Mutating a nanobody against a Rhodospirillales plasmid stabilization protein

The target was a plasmid stabilization protein from Rhodospirillales.

Target sequence: MKQLSAMPRADATRLLDRLEEIALAPEVQHPNVLPLVGTPGSFRVRQGDWRAVFSIEEGDVVVERVAHRREVYR

Starting nanobody, numbered sequentially rather than by an antibody scheme: DVQLVESGGGLVQPGGSLRLSCAASGRTFDLFAMGWFRQAPGKEREFIGAISPSYRVKYYALSEKGRFTISRDNSKNTLYLQMNSLRPEDTAVYYCAAGEDFGEFSPGGYDYWGQGTLVTVSS

A model of the two together, with the target as the first chain:
Amino acid sequence: MKQLSAMPRADATRLLDRLEEIALAPEVQHPNVLPLVGTPGSFRVRQGDWRAVFSIEEGDVVVERVAHRREVYR
Amino acid sequence: DVQLVESGGGLVQPGGSLRLSCAASGRTFDLFAMGWFRQAPGKEREFIGAISPSYRVKYYALSEKGRFTISRDNSKNTLYLQMNSLRPEDTAVYYCAAGEDFGEFSPGGYDYWGQGTLVTVSS
């Protein structure tokens, strides 16, 4: 798993913009957003070749970790 | 124009907690991402975490996962850094910073900086 700061900047910007959209309307169904199994309050989202795990804390999105699709198999 | 003033630093024992404040003025927070950084003596300035311009999306450096929390008081234009389980290696000057590019985590991407507040963790 990688820190967000390790992503290429353009990819990080696109992912963060997507997360901002989610945060502005957290009760709405968002494409490619799914709850994490066994971790209440945690979700995953895919944006291009990247996925992020985040939680919602008092209405705020907290990015927990990111991974490139290629790294998912490890 | 933005002015940032950190406060809340001090001496704390290992295992203790502190809450730092970043009071901001200049009425441009809708446009800026905010970040927390620290600089220990003899080291480069280190990223701790950031919050989006809307203050609804947060990200933390993995080394600080679970110990530090960024929050805000919507009524006061004040950001907080709650630091728990402090260790001697957390001793540093802590800085609040503001910049227009939320995807930027290096110090060079932040245009406005506070003067810093010293945190000393010592037994």

All structures and binding changes were predicted and scored by a model, with nothing measured at the bench.

The first mutant, D101K in CDR3, was superior to the starting design by the score and became the baseline. The aspartate had only grazed target R9, and the lysine found no lasting partner, so the contacts did not explain why reversing the charge helped.

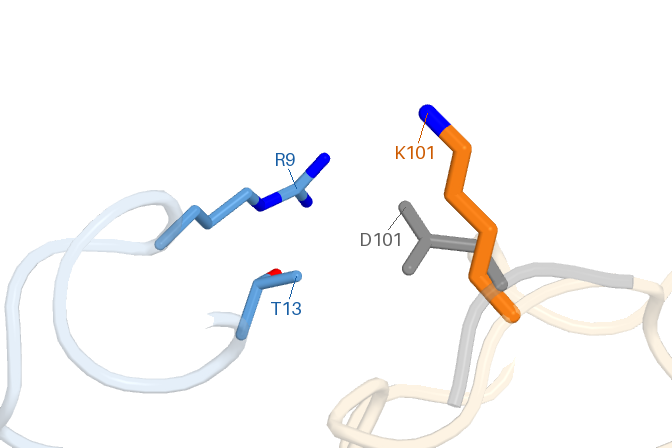
D101K near target R9 and T13, with the old side chain in gray, the new one in orange and target residues in blue. Throughout, dashed lines are the polar contacts of just the one model drawn; a bond that most other predictions lack is treated as absent in the text.

R56M/Y59M, both in CDR2, scored level with the baseline and was not kept. M56 lay against target A23 and L24 as the arginine had, also touched E20, and retained the backbone hydrogen bond to V61. M59 took over the tyrosine's contacts with target L4 and V63. Nonpolar contact therefore seemed to matter more here than the charge or the ring.

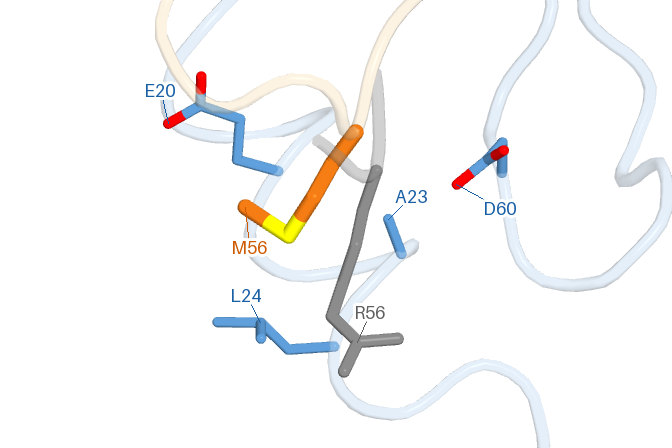
R56M beside target E20, A23, L24 and D60.

R56S came out inferior by the score. The backbone bond to target V61 survived, but serine was too short to reach A23 and L24 on the target helix. Arginine's long hydrocarbon stem had probably been useful for covering those two residues.

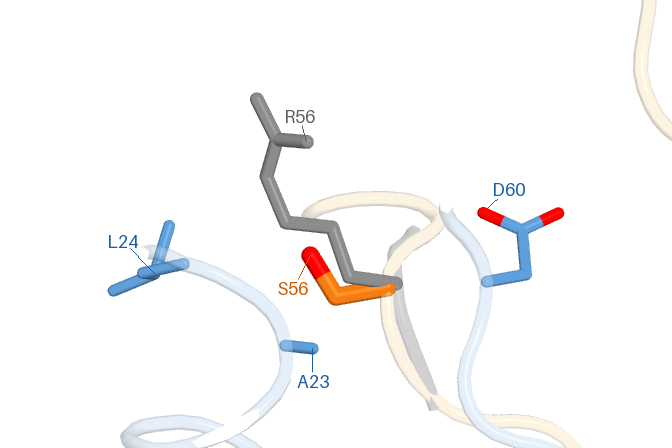
R56S with target A23, L24 and D60.

The CDR3 pair G99D/Y110F was inferior to the baseline. Neither position held a steady contact with the target before or after. The pose shifted, giving binder K65 a salt bridge to target E57 and bringing binder F105 against target L16, but those gains offered no explanation for the decline.

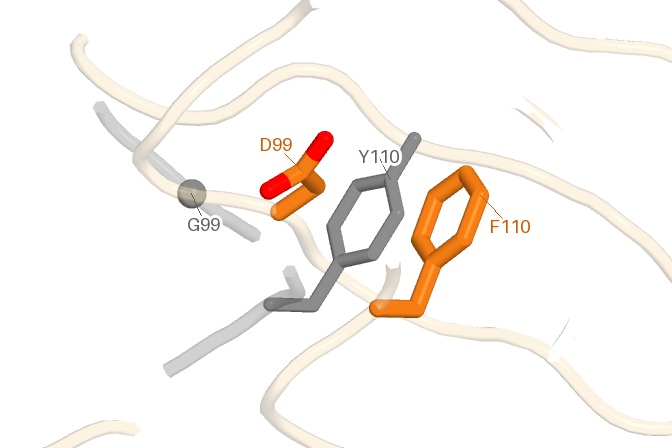
G99D/Y110F, with no target residue near enough to draw.

F102G, in CDR3, proved superior by the score and joined D101K in the baseline. The phenylalanine had rested on target L16, whereas glycine only brushed R9, A12, T13 and L16. The nanobody settled into a different pose, in which its F47 met target L4, its V57 met target L16 and its E100 formed a salt bridge with target R9. Removing the ring may have allowed this rearrangement, trading one local contact for several elsewhere.

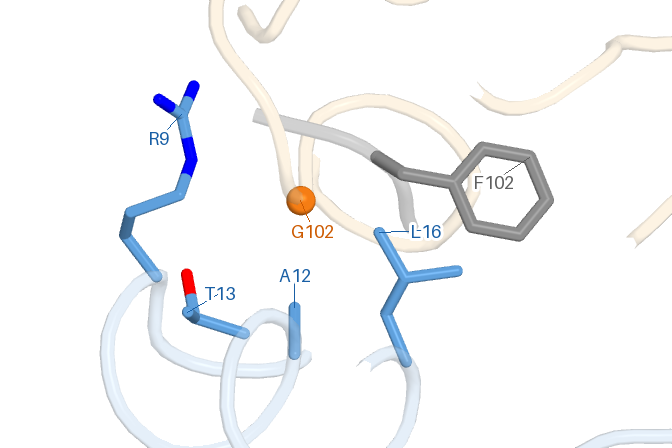
F102G near target R9, A12, T13 and L16, with the old binder laid onto the new pose.

R56S/F105R was far inferior to the new baseline. Before the change, binder F105 sat among target L15, L16, L19, V63 and V66, and binder R56 covered target A23 and L24. The mutant could not be placed reliably, so its contacts were unknown. A charged arginine would be expected to suit that hydrophobic patch poorly, although R56S had already hurt by itself and the blame could not be divided.

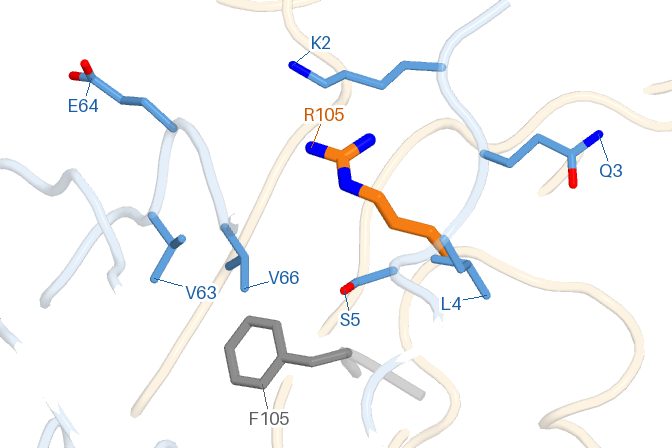
F105R laid onto the earlier design's pose, near target residues including L4, S5, V63 and V66.

With Y59G, the result was inferior by the score. The tyrosine had leaned on target V63, while glycine made only glancing contact with V63 and M1. Binder F47 picked up target M1, but binder F105 lost target L19 and binder S106 lost its hydrogen bond to the backbone of target M7. Given that methionine had been tolerated, position 59 appeared to need some nonpolar bulk.

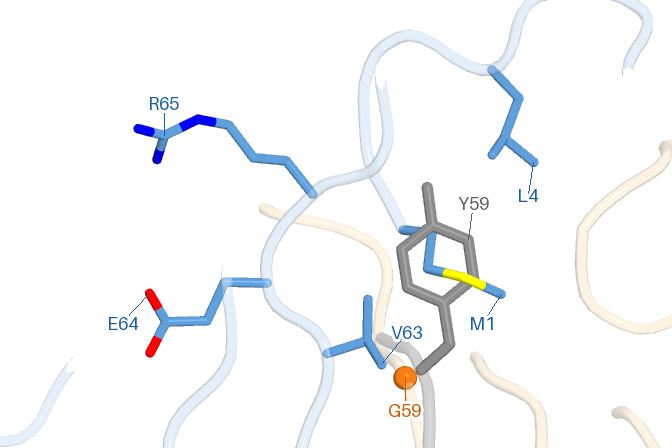
Y59G with target M1, L4, V63, E64 and R65.

Y110G turned out far inferior. This CDR3 tyrosine had scarcely reached target L4, and glycine made no steady contact. Other binder residues changed partners: F47 left target L4, E104 left target L16, and F105 exchanged target L15 for L4. The tyrosine may have supported the loop's shape, a job that needs little direct contact with the target.

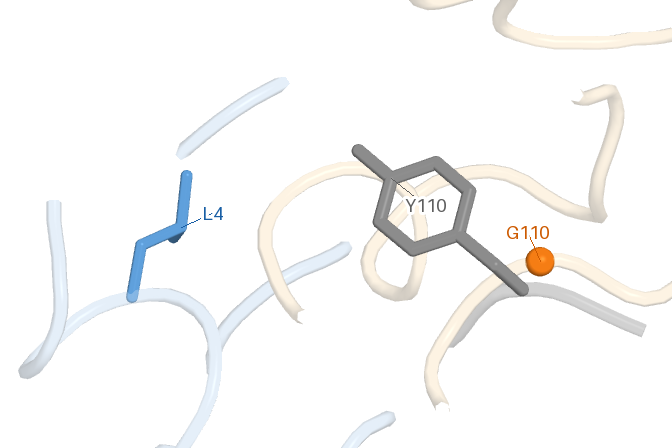
Y110G next to target L4.

F105S was inferior by a wide margin. A hydrogen bond to target S5 replaced the ring's contacts with L15, L16, L19, V63 and V66. The pose moved, and although binder K58 gained packing against target D60, binder F47, V57 and E100 lost the contacts that had arrived with F102G. This single mutation pointed to F105 as a hydrophobic anchor that a small polar residue could not replace.

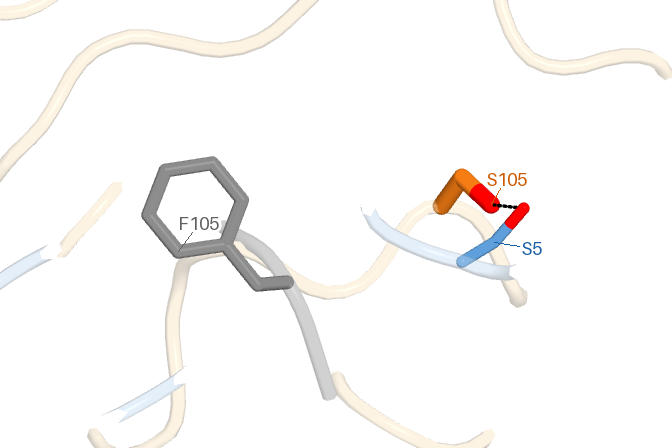
F105S and target S5, with the old binder laid onto the new pose.

R56Y ranked as inferior to the baseline. Tyrosine preserved the contacts with target A23, L24 and V61, so the cost seemed to lie elsewhere. Binder S52 lost its hydrogen bond to target E20, which paired with binder K101. Binder E100 exchanged its salt bridge to target R9 for a backbone hydrogen bond, and binder F105 traded target L19 for M7. A rigid ring may have fitted position 56 less easily than a flexible chain.

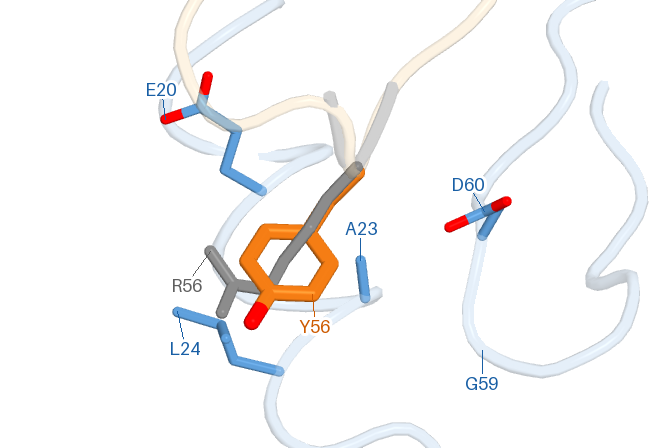
R56Y among target E20, A23, L24, G59 and D60.

Y55G/E104F was far superior by the score, and both mutations entered the baseline. Position 55 in CDR2 only skimmed target D60 with either residue. Position 104 in CDR3 stayed on target L16, now offering the leucine a nonpolar ring in place of a carboxylate. Binder G102 gained a backbone hydrogen bond to target T13, binder F105 left target L16 and L19 and reached M7, and binder F47 came off target L4. Better hydrophobic matching at 104 was a plausible cause, but so was extra backbone freedom at 55, and neither mutation was tested alone.

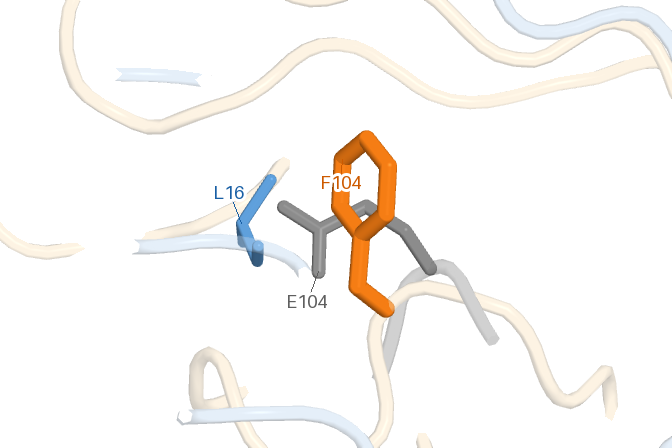
E104F beside target L16.

Against that baseline, G102E/G109W was inferior. Both new CDR3 side chains pressed against target R9, which binder G109 had hardly touched. E102 also contacted target T13, with a hydrogen bond that replaced the glycine's backbone bond, and binder F105 added target L4, L16 and L19. The extra contacts did not account for the result; perhaps the loop paid for losing two glycines.

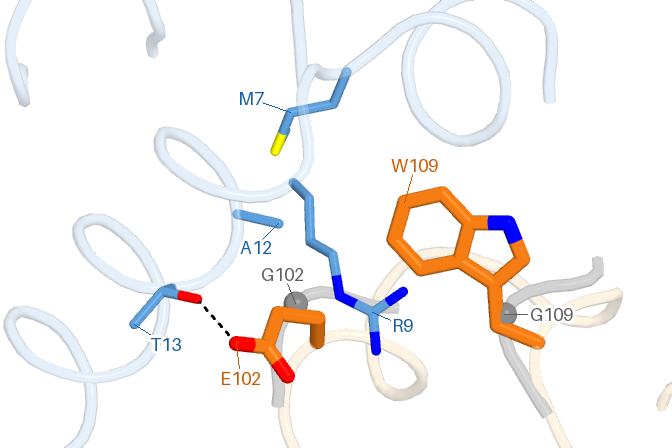
G102E/G109W with target M7, R9, A12 and T13.

The score also placed R56Y/F104P as inferior. Y56 held on to target L24 and the V61 backbone but lost A23. P104 still touched target L16, yet binder G102 lost its bond to target T13, possibly because proline constrained the loop. New contacts from binder S54 to target E20 and from binder F105 to target L16 and L19 did not compensate. Since R56Y had hurt alone, the proline's share was uncertain.

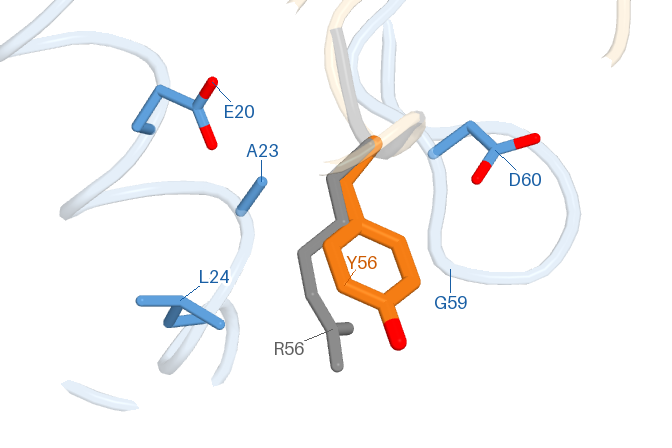
R56Y in the double mutant, near target E20, A23, L24, G59 and D60.

K58R in CDR2 was on a par with the baseline, so the lysine stayed. The salt bridge switched from target D60 to target E57, while the backbone bonds to V61 and V63 persisted and binder Y60 added one to target V63. Either positive residue apparently served, with the main chain pairing along the target strand in both cases.

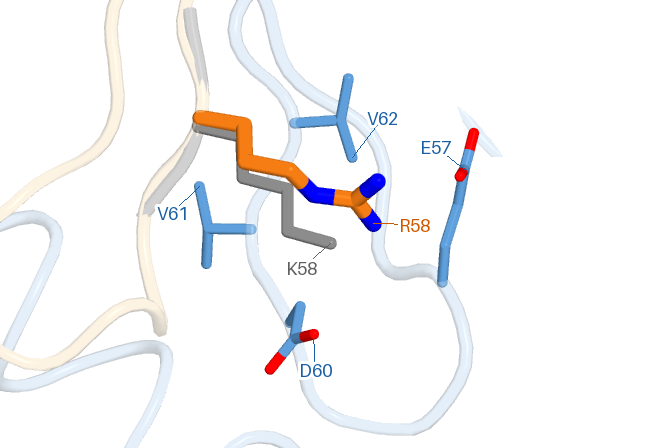
K58R alongside target E57, D60, V61 and V62.

G102Y left the score essentially unchanged and was not adopted. Tyrosine lay against target R9, at the expense of the backbone bond to T13 and the salt bridge between binder E100 and target R9. New contacts from binder S52 and S54 to target E20, and from binder F104 to target V63, may have offset the losses. A ring was thus tolerable in this background, so the earlier gain from F102G implied no general ban on bulk.

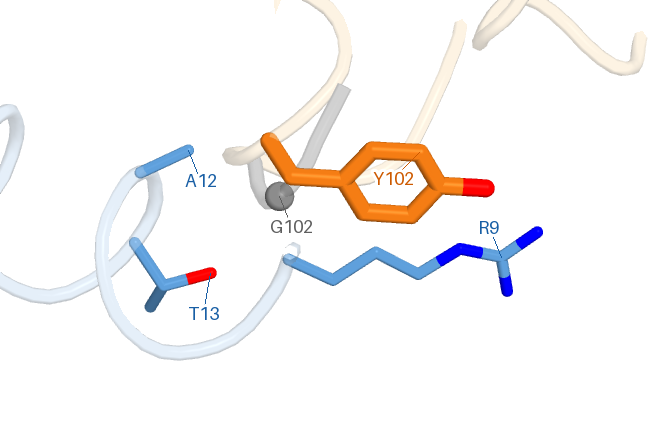
G102Y near target R9, A12 and T13.

S54R/G102T was inferior by the score. Binder S54 in CDR2 had hydrogen bonded to target E20, and arginine found no stable partner despite its complementary charge. Binder S52 also lost target L16 and E20. T102 gave up the bond to target T13 and lay against R9, which lost its salt bridge to binder E100. Binder Y59 and Y60 gained contacts with target V66 and V63, respectively. Because G102Y had absorbed similar losses around R9 and T13, the disruption at E20 was the likelier cause, though it was not isolated.

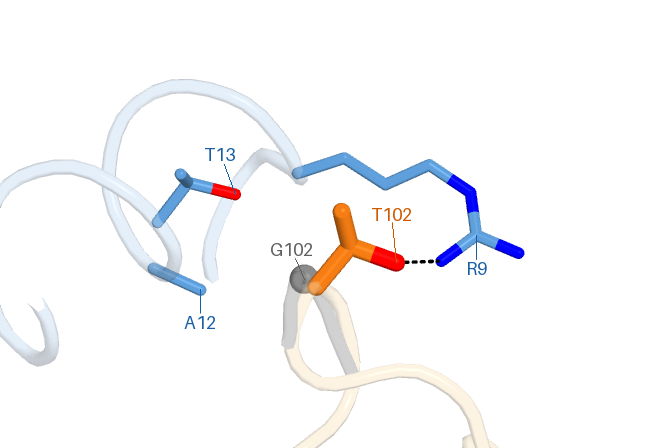
G102T near target R9, A12 and T13.

The best design overall carried Y55G/D101K/F102G/E104F. It was far superior to the start by the score, and its interface was predicted with confidence.

Final sequence: DVQLVESGGGLVQPGGSLRLSCAASGRTFDLFAMGWFRQAPGKEREFIGAISPSGRVKYYALSEKGRFTISRDNSKNTLYLQMNSLRPEDTAVYYCAAGEKGGFFSPGGYDYWGQGTLVTVSS

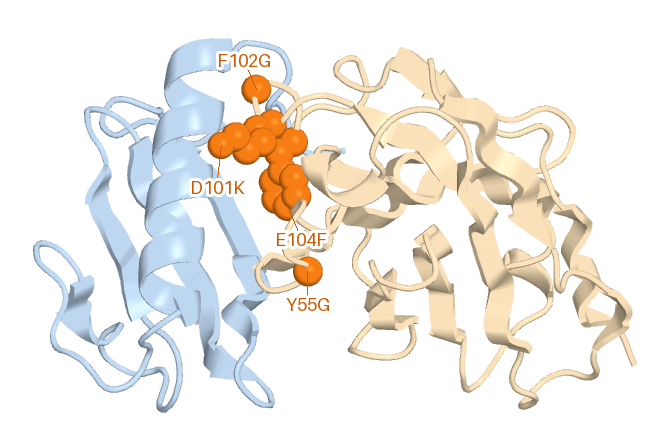
The final complex, with the target in pale blue, the binder in pale orange and side chains that differ from the start as orange spheres.

The predictions favored a binder whose CDR2 paired with the target strand, through backbone bonds from positions 56 and 58 to target V61 and V63. They preferred a long, flexible side chain at 56 over target A23 and L24, accepted either lysine or arginine at 58, and favored nonpolar bulk at 59 against target V63. In the best design, binder V57 sat among target L16, L19, E20 and V61, framework Y60 covered target V62, and the small hydroxyl side chains of binder S52 and S54 bonded to target E20.

In CDR3, the favored arrangement placed F104 on target L16 and F105 against target M7, A12, L15 and V66. Polar contacts bordered those rings: binder E100 and K101 formed salt bridges with target R9 and D17, and binder G102 made a backbone bond to target T13. Predicted binding suffered most when F105 was made polar or Y110 was reduced to glycine. The predictions also argued against serine or tyrosine at 56, glycine at 59 and, less certainly, disturbing the serines facing target E20.